A methionine lies exposed midway along one helix of our target, the SMODS and SLOG-associating 2TM effector domain-containing protein from Pseudoalteromonas. Around it runs a long, mostly hydrophobic surface with acidic residues at one end.

The target sequence: MTEEQKIVFLEKEYFHLQARVESFDAKSLTIKAWSVSLAMAVLSSGAFSKTYNVLLYASMAALLFWLIEGYWKTFQSANYQRIAEIEGYLNGTINEIDCLQINASWSSEFNKQGRTLFYRSLFWPHVMLPHGIMTLGFAISYFYFI

We started from a 72-residue minibinder with two helices: MKRIKYRLKIYKEQMALLIELGDVAKKLEKIFEKNGDNLKPFIFAAKFLIFVIESMIRDLEEDLKFYKKLLS

Co-folded model of the target and the binder:
């Protein structure tokens, strides 16, 4: 494979990864807005009917969204690592790079740090907001007052 | 450029939605406060929800400023 062919493949991979990351960010923002809207509807229904268990159910739903968002952030972090490798090669910081290894590089990094990265991702501000805060806040509201 | 303009439009629409949701959440919290002590758990839950919505608005404002600079 020539150096020119290698640069062309890396450029295509770079733009593909950027598009994937941007798609994930857009979907994440939409999901967060929906989860907040759902929480508001559930709180209104529970307050109207005075069904206090609704707070616990809302906390459990937020927990599921929290775990899902954490998983997505872990997946997204692997994409960012490959993007940084390509930038380093093109900037001359990295002397060697493998082409067409999106799945292999992603899978290798995910396996090395999977559980640790997942737990760390759960406490990232963009994952804690809104999912983590809603989970804890609704649970505190239930157990402290009920 | 076309992608940046499209993304700016989407973020502006999401910002408007979050502002409306924040206004509704504040009204709900006030309604819960007026309806007495047996709604205290819902009052506290609404306050957490308001905090979350306002924090999301601040984060989105920073993103909007960044994209507006890219277009200027």
């Amino acid at each position: 494979m020539t150096e020119e062919q290698k640069i062309v493949f890396l450029e295509k991979e770079y733009f593909h990864l950027q598009a994937r990351v941007e798609s994930f960010d857009a979907k994440s923002l939409t999901i967060k807005a929906w989860s907040v809207s759902l929480a508001m509807a559930v709180l209104s229904s529970g307050a109207f009917s005075k069904t206090y268990n609704v707070l616990l159910y809302a906390s459990m739903a937020a927990l599921l969204f929290w775990l899902i968002e954490g998983y997505w952030k872990t997946f997204q972090s692997a994409n960012y690592q490959r993007i940084a490798e390509i930038e380093g090669y093109l900037n001359g910081t990295i002397n060697e790079i493998d082409c067409l290894q999106i799945n292999a590089s992603w899978s290798s990094e995910f396996n090395k740090q999977g559980r640790t990265l997942f737990y760390r991702s759960l406490f990232w501000p963009h994952v804690m907001l809104p999912h983590g805060i809603m989970t804890l806040g609704f649970a505190i509201s239930y157990f402290y007052f009920i | 450029m076309k992608r940046i303009k499209y993304r700016l439009k989407i973020y502006k629409e999401q910002m408007a939605l979050l502002i409306e949701l924040g206004d509704v959440a504040k009204k709900l919290e006030k309604i819960f406060e007026k309806n007495g002590d047996n709604l205290k758990p819902f009052i506290f839950a609404a306050k957490f929800l308001i905090f979350v919505i306002e924090s999301m608005i601040r984060d989105l404002e920073e993103d909007l400023k960044f994209y507006k600079k890219l277009l200027s």

The structures were computed, not measured, so every effect on binding is a prediction. Each mutant was compared with the parent, meaning the best design up to that point.

## Mutant 1: positions 21, 28 and 41

Checked in silico, L21→M/L28→V/P41→H looked like a major downgrade, with no reliable placement on the target. In the parent, L21 and L28 of the first helix lay against the target's M40, while P41 of the second met its Y52, F145 and I146. Either patch could have been disturbed.

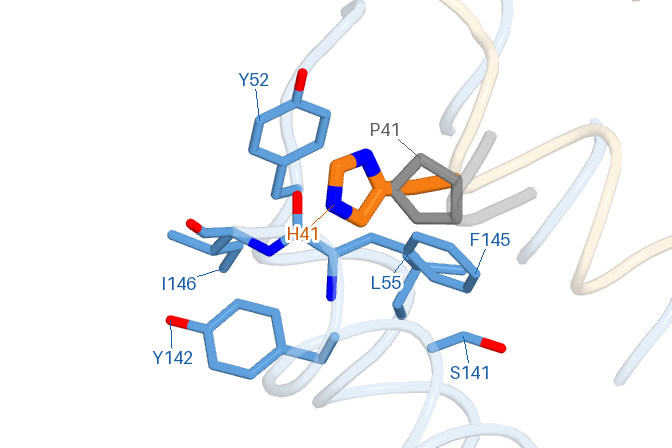
The P41→H site with target Y52, F145 and I146, in close-up colours of gray for the old side chain, orange for the new and blue for the target. In every panel, a dashed line is a polar contact in that particular model; the description keeps to bonds found in a majority of the models.

## Mutant 2: position 44

For the F44→E mutant, binding probably deteriorated, and the model could not settle on a complex. F44, on the second helix, had rested against the target's F145. A carboxylate is costly to shield from water, so it presumably made a poor neighbour for that ring.

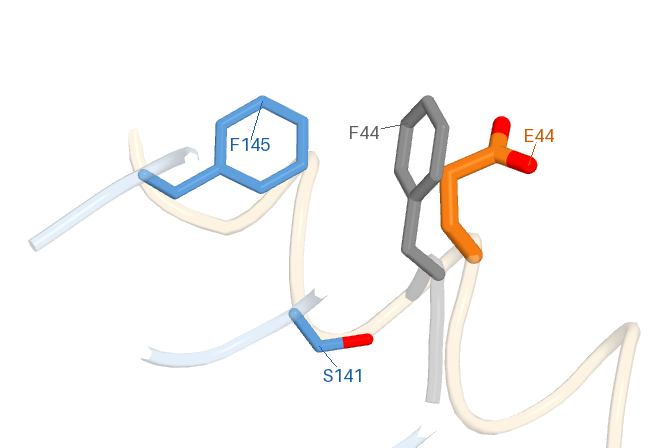
F44→E laid onto the parent's pose, beside target S141 and F145.

## Mutant 3: positions 7, 11 and 44

If tested, R7→A/Y11→H/F44→I would be expected to come out about level with the parent. Alanine gave up the arginine's contact with target E22, and histidine took the tyrosine's place against target L29. Isoleucine kept target F145 and added S141, suggesting that position 44 did not need a ring.

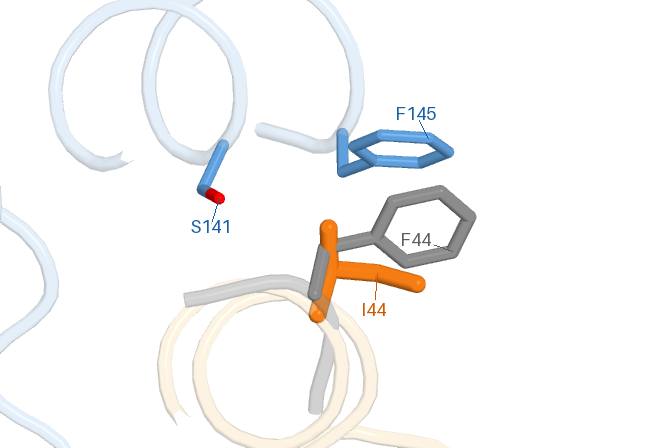
F44→I with target S141 and F145.

## Mutant 4: position 32

In the computed comparison, F32→W looked like an upgrade, and it became the parent. Near the end of the first helix, phenylalanine had reached only the target's A47, whereas tryptophan also covered L43 and S44. The broader indole likely buried more of this uncharged surface.

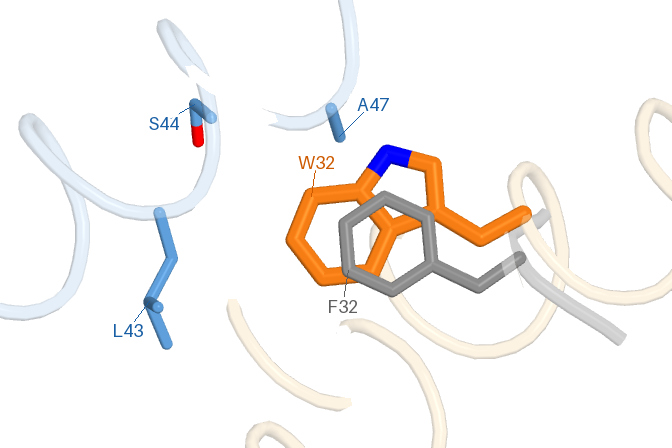
F32→W with target L43, S44 and A47.

## Mutant 5: positions 11 and 21

With Y11→R/L21→Q, binding probably improved, and both edits were carried forward. Position 11 traded contact with target L29 for a salt bridge to D25. Glutamine at 21 kept the leucine's contact with target M40, added V36 and hydrogen-bonded to S37.

Along the same helix, the binder's Y6 gained target E22 and its I10 gained A26 and L29, while its R7 and L28 lost their contacts. Each new polar side chain had found a partner, but the credit could not be divided.

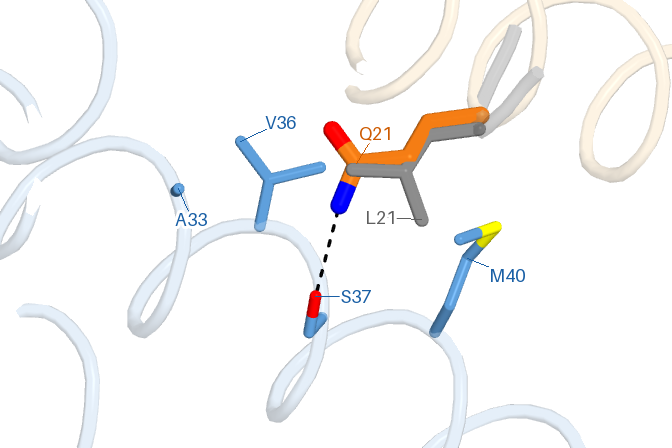
L21→Q with target V36, S37 and M40.

## Mutant 6: position 41

Put to the test, P41→A should roughly match the parent, so it was not kept. Proline had touched the target's Y52 and F145, and alanine touched F145 and I146. Either compact side chain apparently suited the start of the second helix.

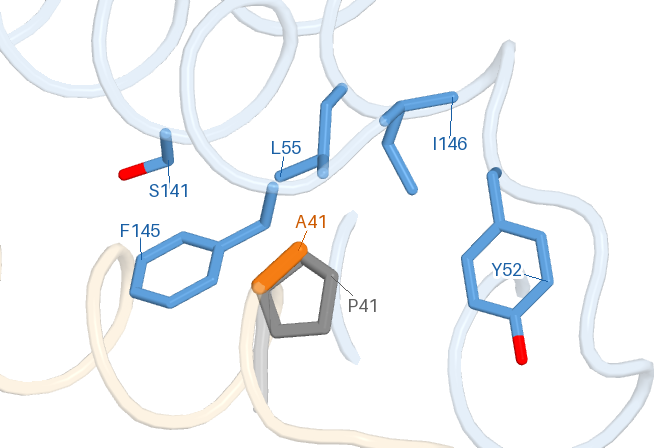
P41→A with target Y52, F145 and I146.

## Mutant 7: positions 10 and 21

In silico, I10→L/Q21→K looked like a wash. Leucine covered target A26 and L29 just as isoleucine had. Lysine stayed against target M40 but lost V36 and the hydrogen bond to S37, while the binder's M56 picked up V36. That hydrogen bond therefore seemed dispensable, at least in this combination.

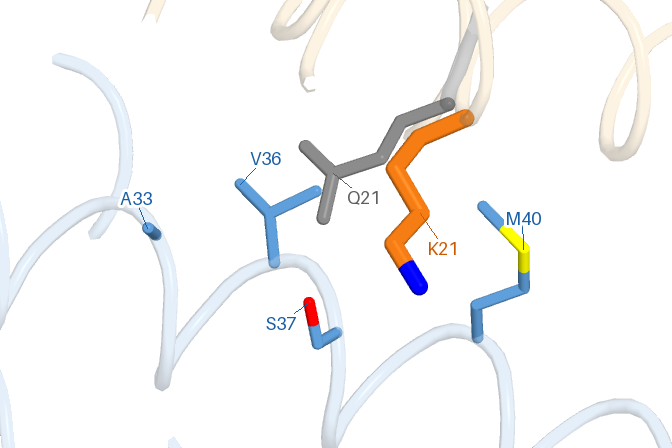
Q21→K with target V36, S37 and M40.

## Mutant 8: positions 11 and 52

For R11→Q/V52→L, binding probably fell sharply. Glutamine lost the salt bridge to target D25 and only grazed L29, although the binder's R7 took over the bridge. Binder Y6 and I10 lost their contacts too.

On the second helix, V52 had nestled among target L129, P130, I133 and M134, and the longer leucine no longer met P130. The lost charge, a poorer fit or both may have been responsible.

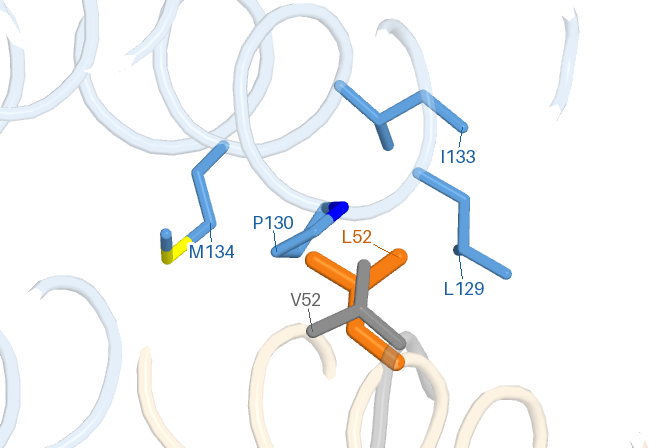
V52→L with target L129, P130, I133 and M134.

## Mutant 9: positions 14 and 55

Q14→Y/S55→V was predicted to finish about even with the parent. Tyrosine gave up the glutamine's hydrogen bond to the backbone of target L29, but spread across L29, K32 and A33. Valine touched target L129 as serine had. Other contacts came and went, and the added hydrophobic surface brought no evident benefit.

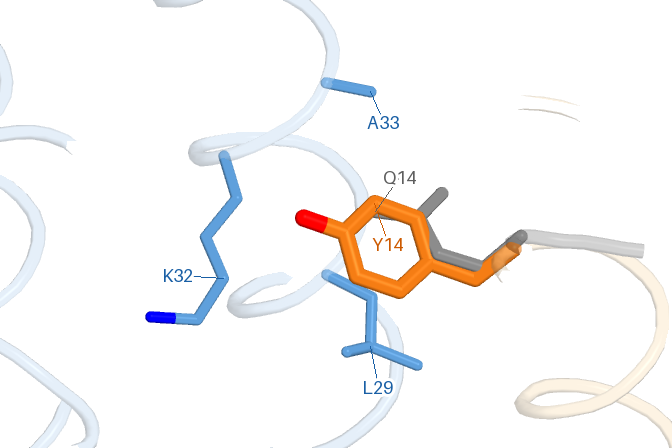
Q14→Y with target L29, K32 and A33.

## Mutant 10: position 59

On computational inspection, D59→W appeared to make little difference. The aspartate, far along the second helix, had only brushed the target's H126 and L129, while tryptophan lay against both. Perhaps this edge of the site was too exposed to reward a large ring.

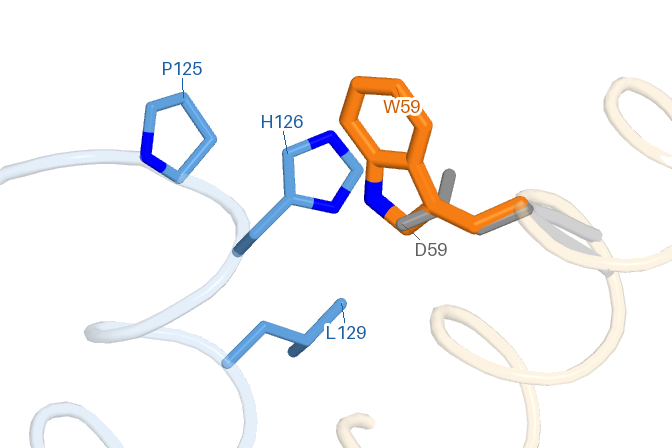
D59→W with target H126 and L129.

## Mutant 11: positions 14, 39 and 45

With Q14→E/L39→R/A45→Q, binding probably deteriorated badly. Glutamate stayed beside target L29 but lost the hydrogen bond to its backbone. Arginine replaced the leucine's nonpolar contact with target A47 with a hydrogen bond to its backbone, and brought a positive charge close to the target's K50.

Glutamine at 45 hydrogen-bonded to target S141, but put a longer, polar side chain among L43, L55 and F138. Nearby, the binder's N38, K40 and F42 lost contacts. Repulsion and crowding were both plausible causes.

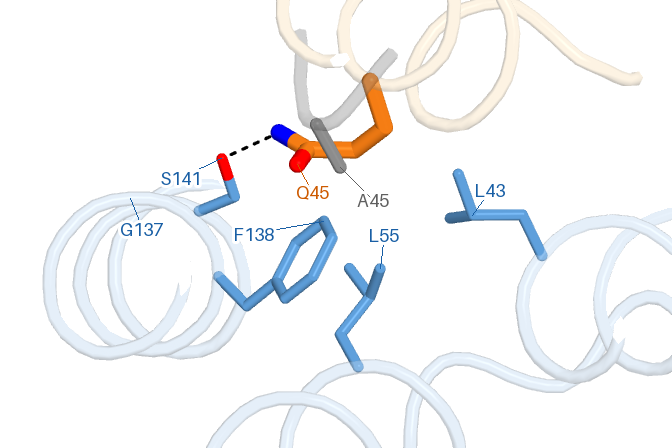
A45→Q with target L43, L55, F138 and S141.

## Mutant 12: position 44

If tested, F44→H would be expected to land level with the parent. Histidine kept the phenylalanine's contacts with target S141 and F145 and added a hydrogen bond to S141. Since isoleucine had also been tolerated, the trouble with glutamate was more likely its charge than polarity as such.

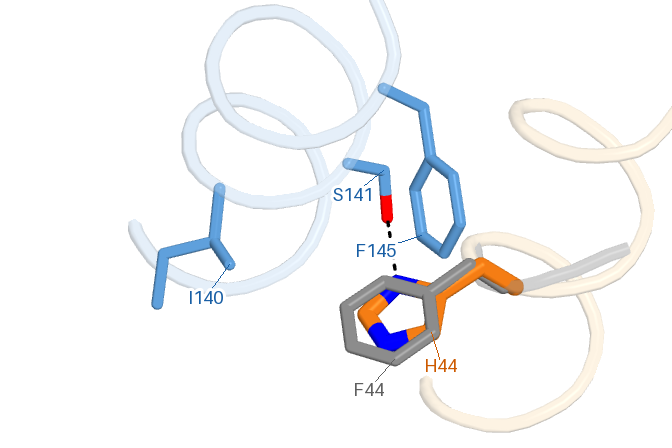
F44→H with target S141 and F145.

## Mutant 13: positions 3, 11 and 42

Checked in silico, R3→L/R11→E/F42→V looked like a severe downgrade. Leucine at 3 kept target Q18 but lost the salt bridge to E22. Glutamate at 11 lost the bridge to target D25 and made no lasting contact, as might be expected of like charges. The binder's R7 bridged to both acids instead.

Valine at 42 kept target A47 and Y52 and gained L43, but lost G46 and L55. Both helices had given something up, so no single edit could be blamed.

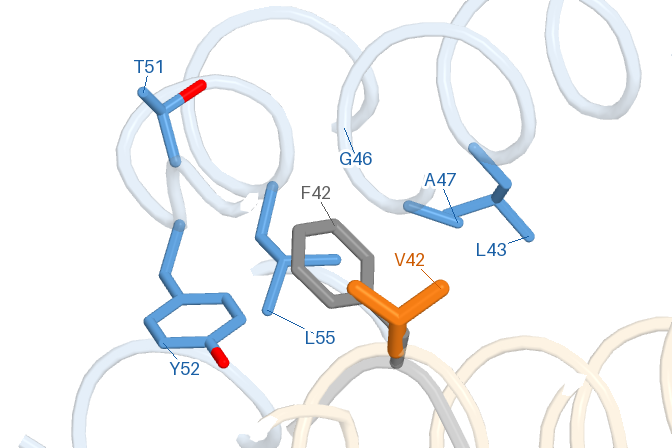
F42→V with target L43, G46, A47, Y52 and L55.

## Mutant 14: positions 18, 41 and 48

For L18→F/P41→A/F48→I, binding probably improved, and this became the parent. Phenylalanine at 18 reached target A33, where leucine had made no lasting contact. Isoleucine at 48 kept target G137 and added F138. Alanine at 41 exchanged target Y52 for I146, kept F145 and made a backbone hydrogen bond to S141, as the binder's A45 lost its own.

The binder's R7 also formed a salt bridge to target E22. P41→A alone had been neutral, so the gain presumably needed at least one of the other edits.

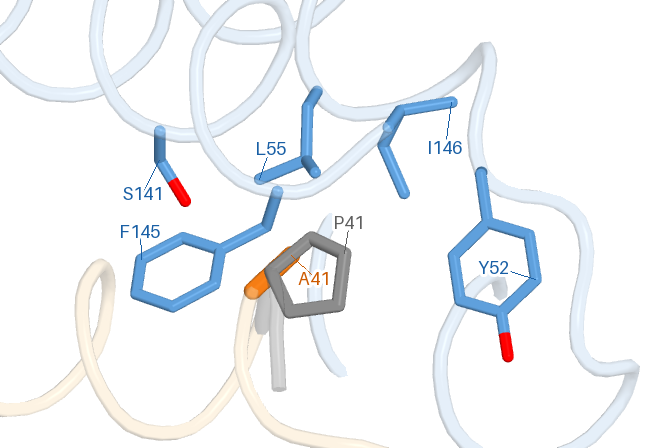
P41→A with target Y52, S141, F145 and I146.

## Mutant 15: positions 6 and 42

In a test, Y6→V/F42→L should fall behind the parent. Valine scarcely reached target E22, which tyrosine had lain against. F42 had filled a hollow lined by the target's L43, G46, A47, Y52, V54 and L55, and leucine missed G46 and V54. Both smaller side chains covered less of the target, a likely source of the loss.

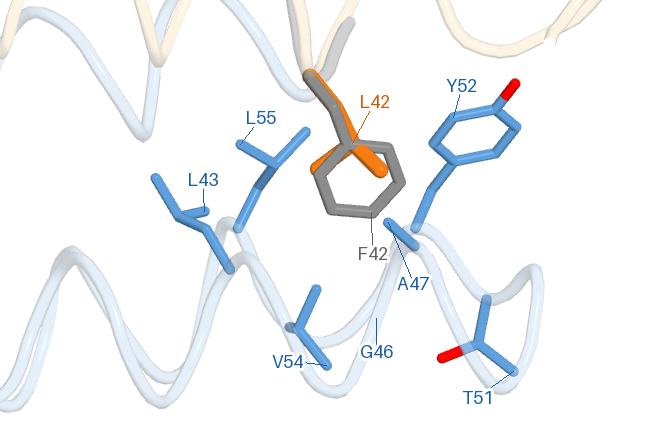
F42→L with target L43, G46, A47, Y52, V54 and L55.

## Mutant 16: positions 42 and 56

By computation, F42→L/M56→E looked like a large step down. Leucine retained only target A47, Y52 and L55. M56 had lain along target K32, L129 and P130, and glutamate traded those contacts for a salt bridge to K32. The binder shifted, and its Y6, R7 and I10 lost contacts. The new ion pair apparently could not make up for the lost packing.

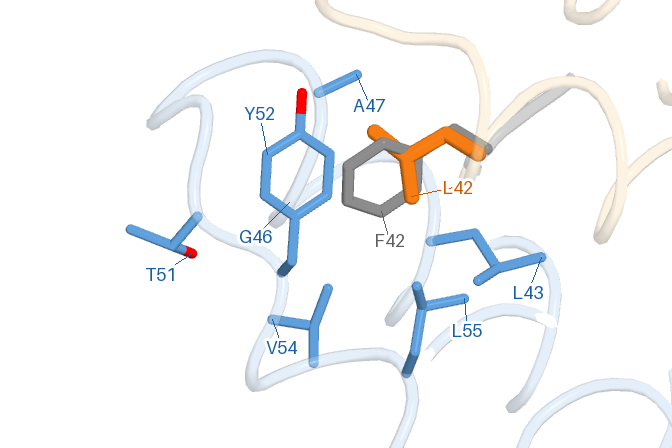
F42→L with target L43, A47, Y52 and L55.

## Mutant 17: positions 28, 45 and 56

With L28→M/A45→G/M56→E, binding probably dropped steeply, and no trustworthy complex emerged. In the parent, L28 met target M40, A45 met L43 and F138, and M56 met K32, L129 and P130. Glycine removes a methyl group and tends to loosen helices, while glutamate again put charge by a hydrophobic patch. Without a dependable structure, these remained guesses.

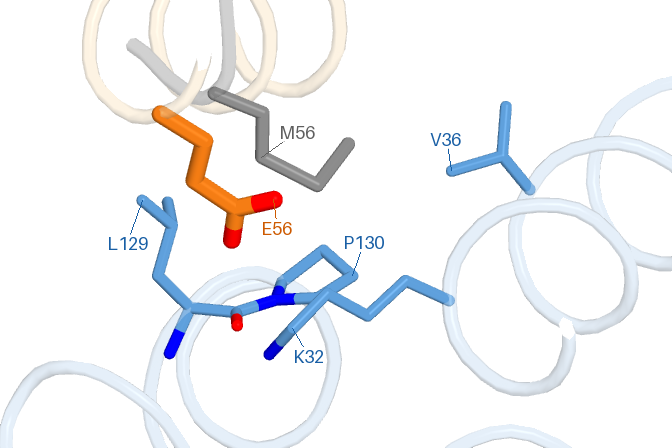
M56→E laid onto the parent's pose, with target K32, L129 and P130.

## The design and the target

The best design overall was mutant 14, carrying Y11→R/L18→F/L21→Q/F32→W/P41→A/F48→I. Its interface was modelled with confidence, and it was predicted to bind far better than the starting design.

Its sequence: MKRIKYRLKIRKEQMALFIEQGDVAKKLEKIWEKNGDNLKAFIFAAKILIFVIESMIRDLEEDLKFYKKLLS

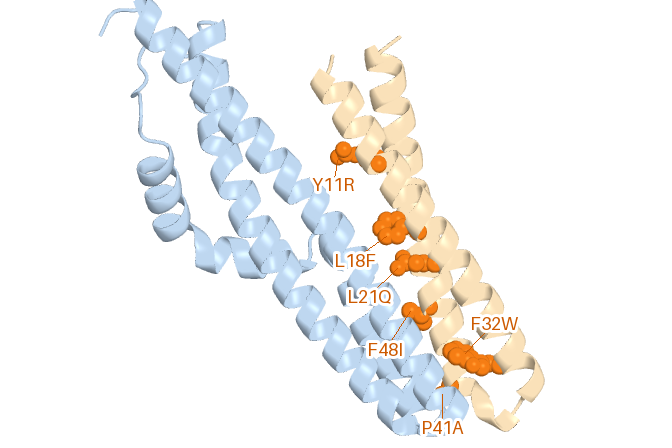
The final complex, with the target pale blue, the binder pale orange and the side chains that differ from the start as orange spheres.

On the binder's first helix, the predictions favored arginines at 3, 7 and 11, facing the target's acidic E22 and D25. They also favored glutamine or lysine at 21 and aliphatic residues at 24 and 28 around target M40. Tryptophan at 32, over target L43, S44 and A47, was the only edit to give a predicted gain by itself.

On the second helix, they favored phenylalanine at 42 in the hollow beside target Y52, compact residues at 41 and 45, and an uncharged side chain at 44 against target F145. Valine at 52 and methionine at 56 covered the target's L129 and P130. Phenylalanine at 18 and isoleucine at 48 were favored as part of a combination, while extra bulk at 14 or 59 brought no predicted gain.

The predictions argued against glutamate at 44. More tentatively, because these edits came in groups, they argued against replacing R11, shrinking F42, changing the size of A45 or V52, introducing glutamate at 56, and placing a positive charge at 39 near the target's K50.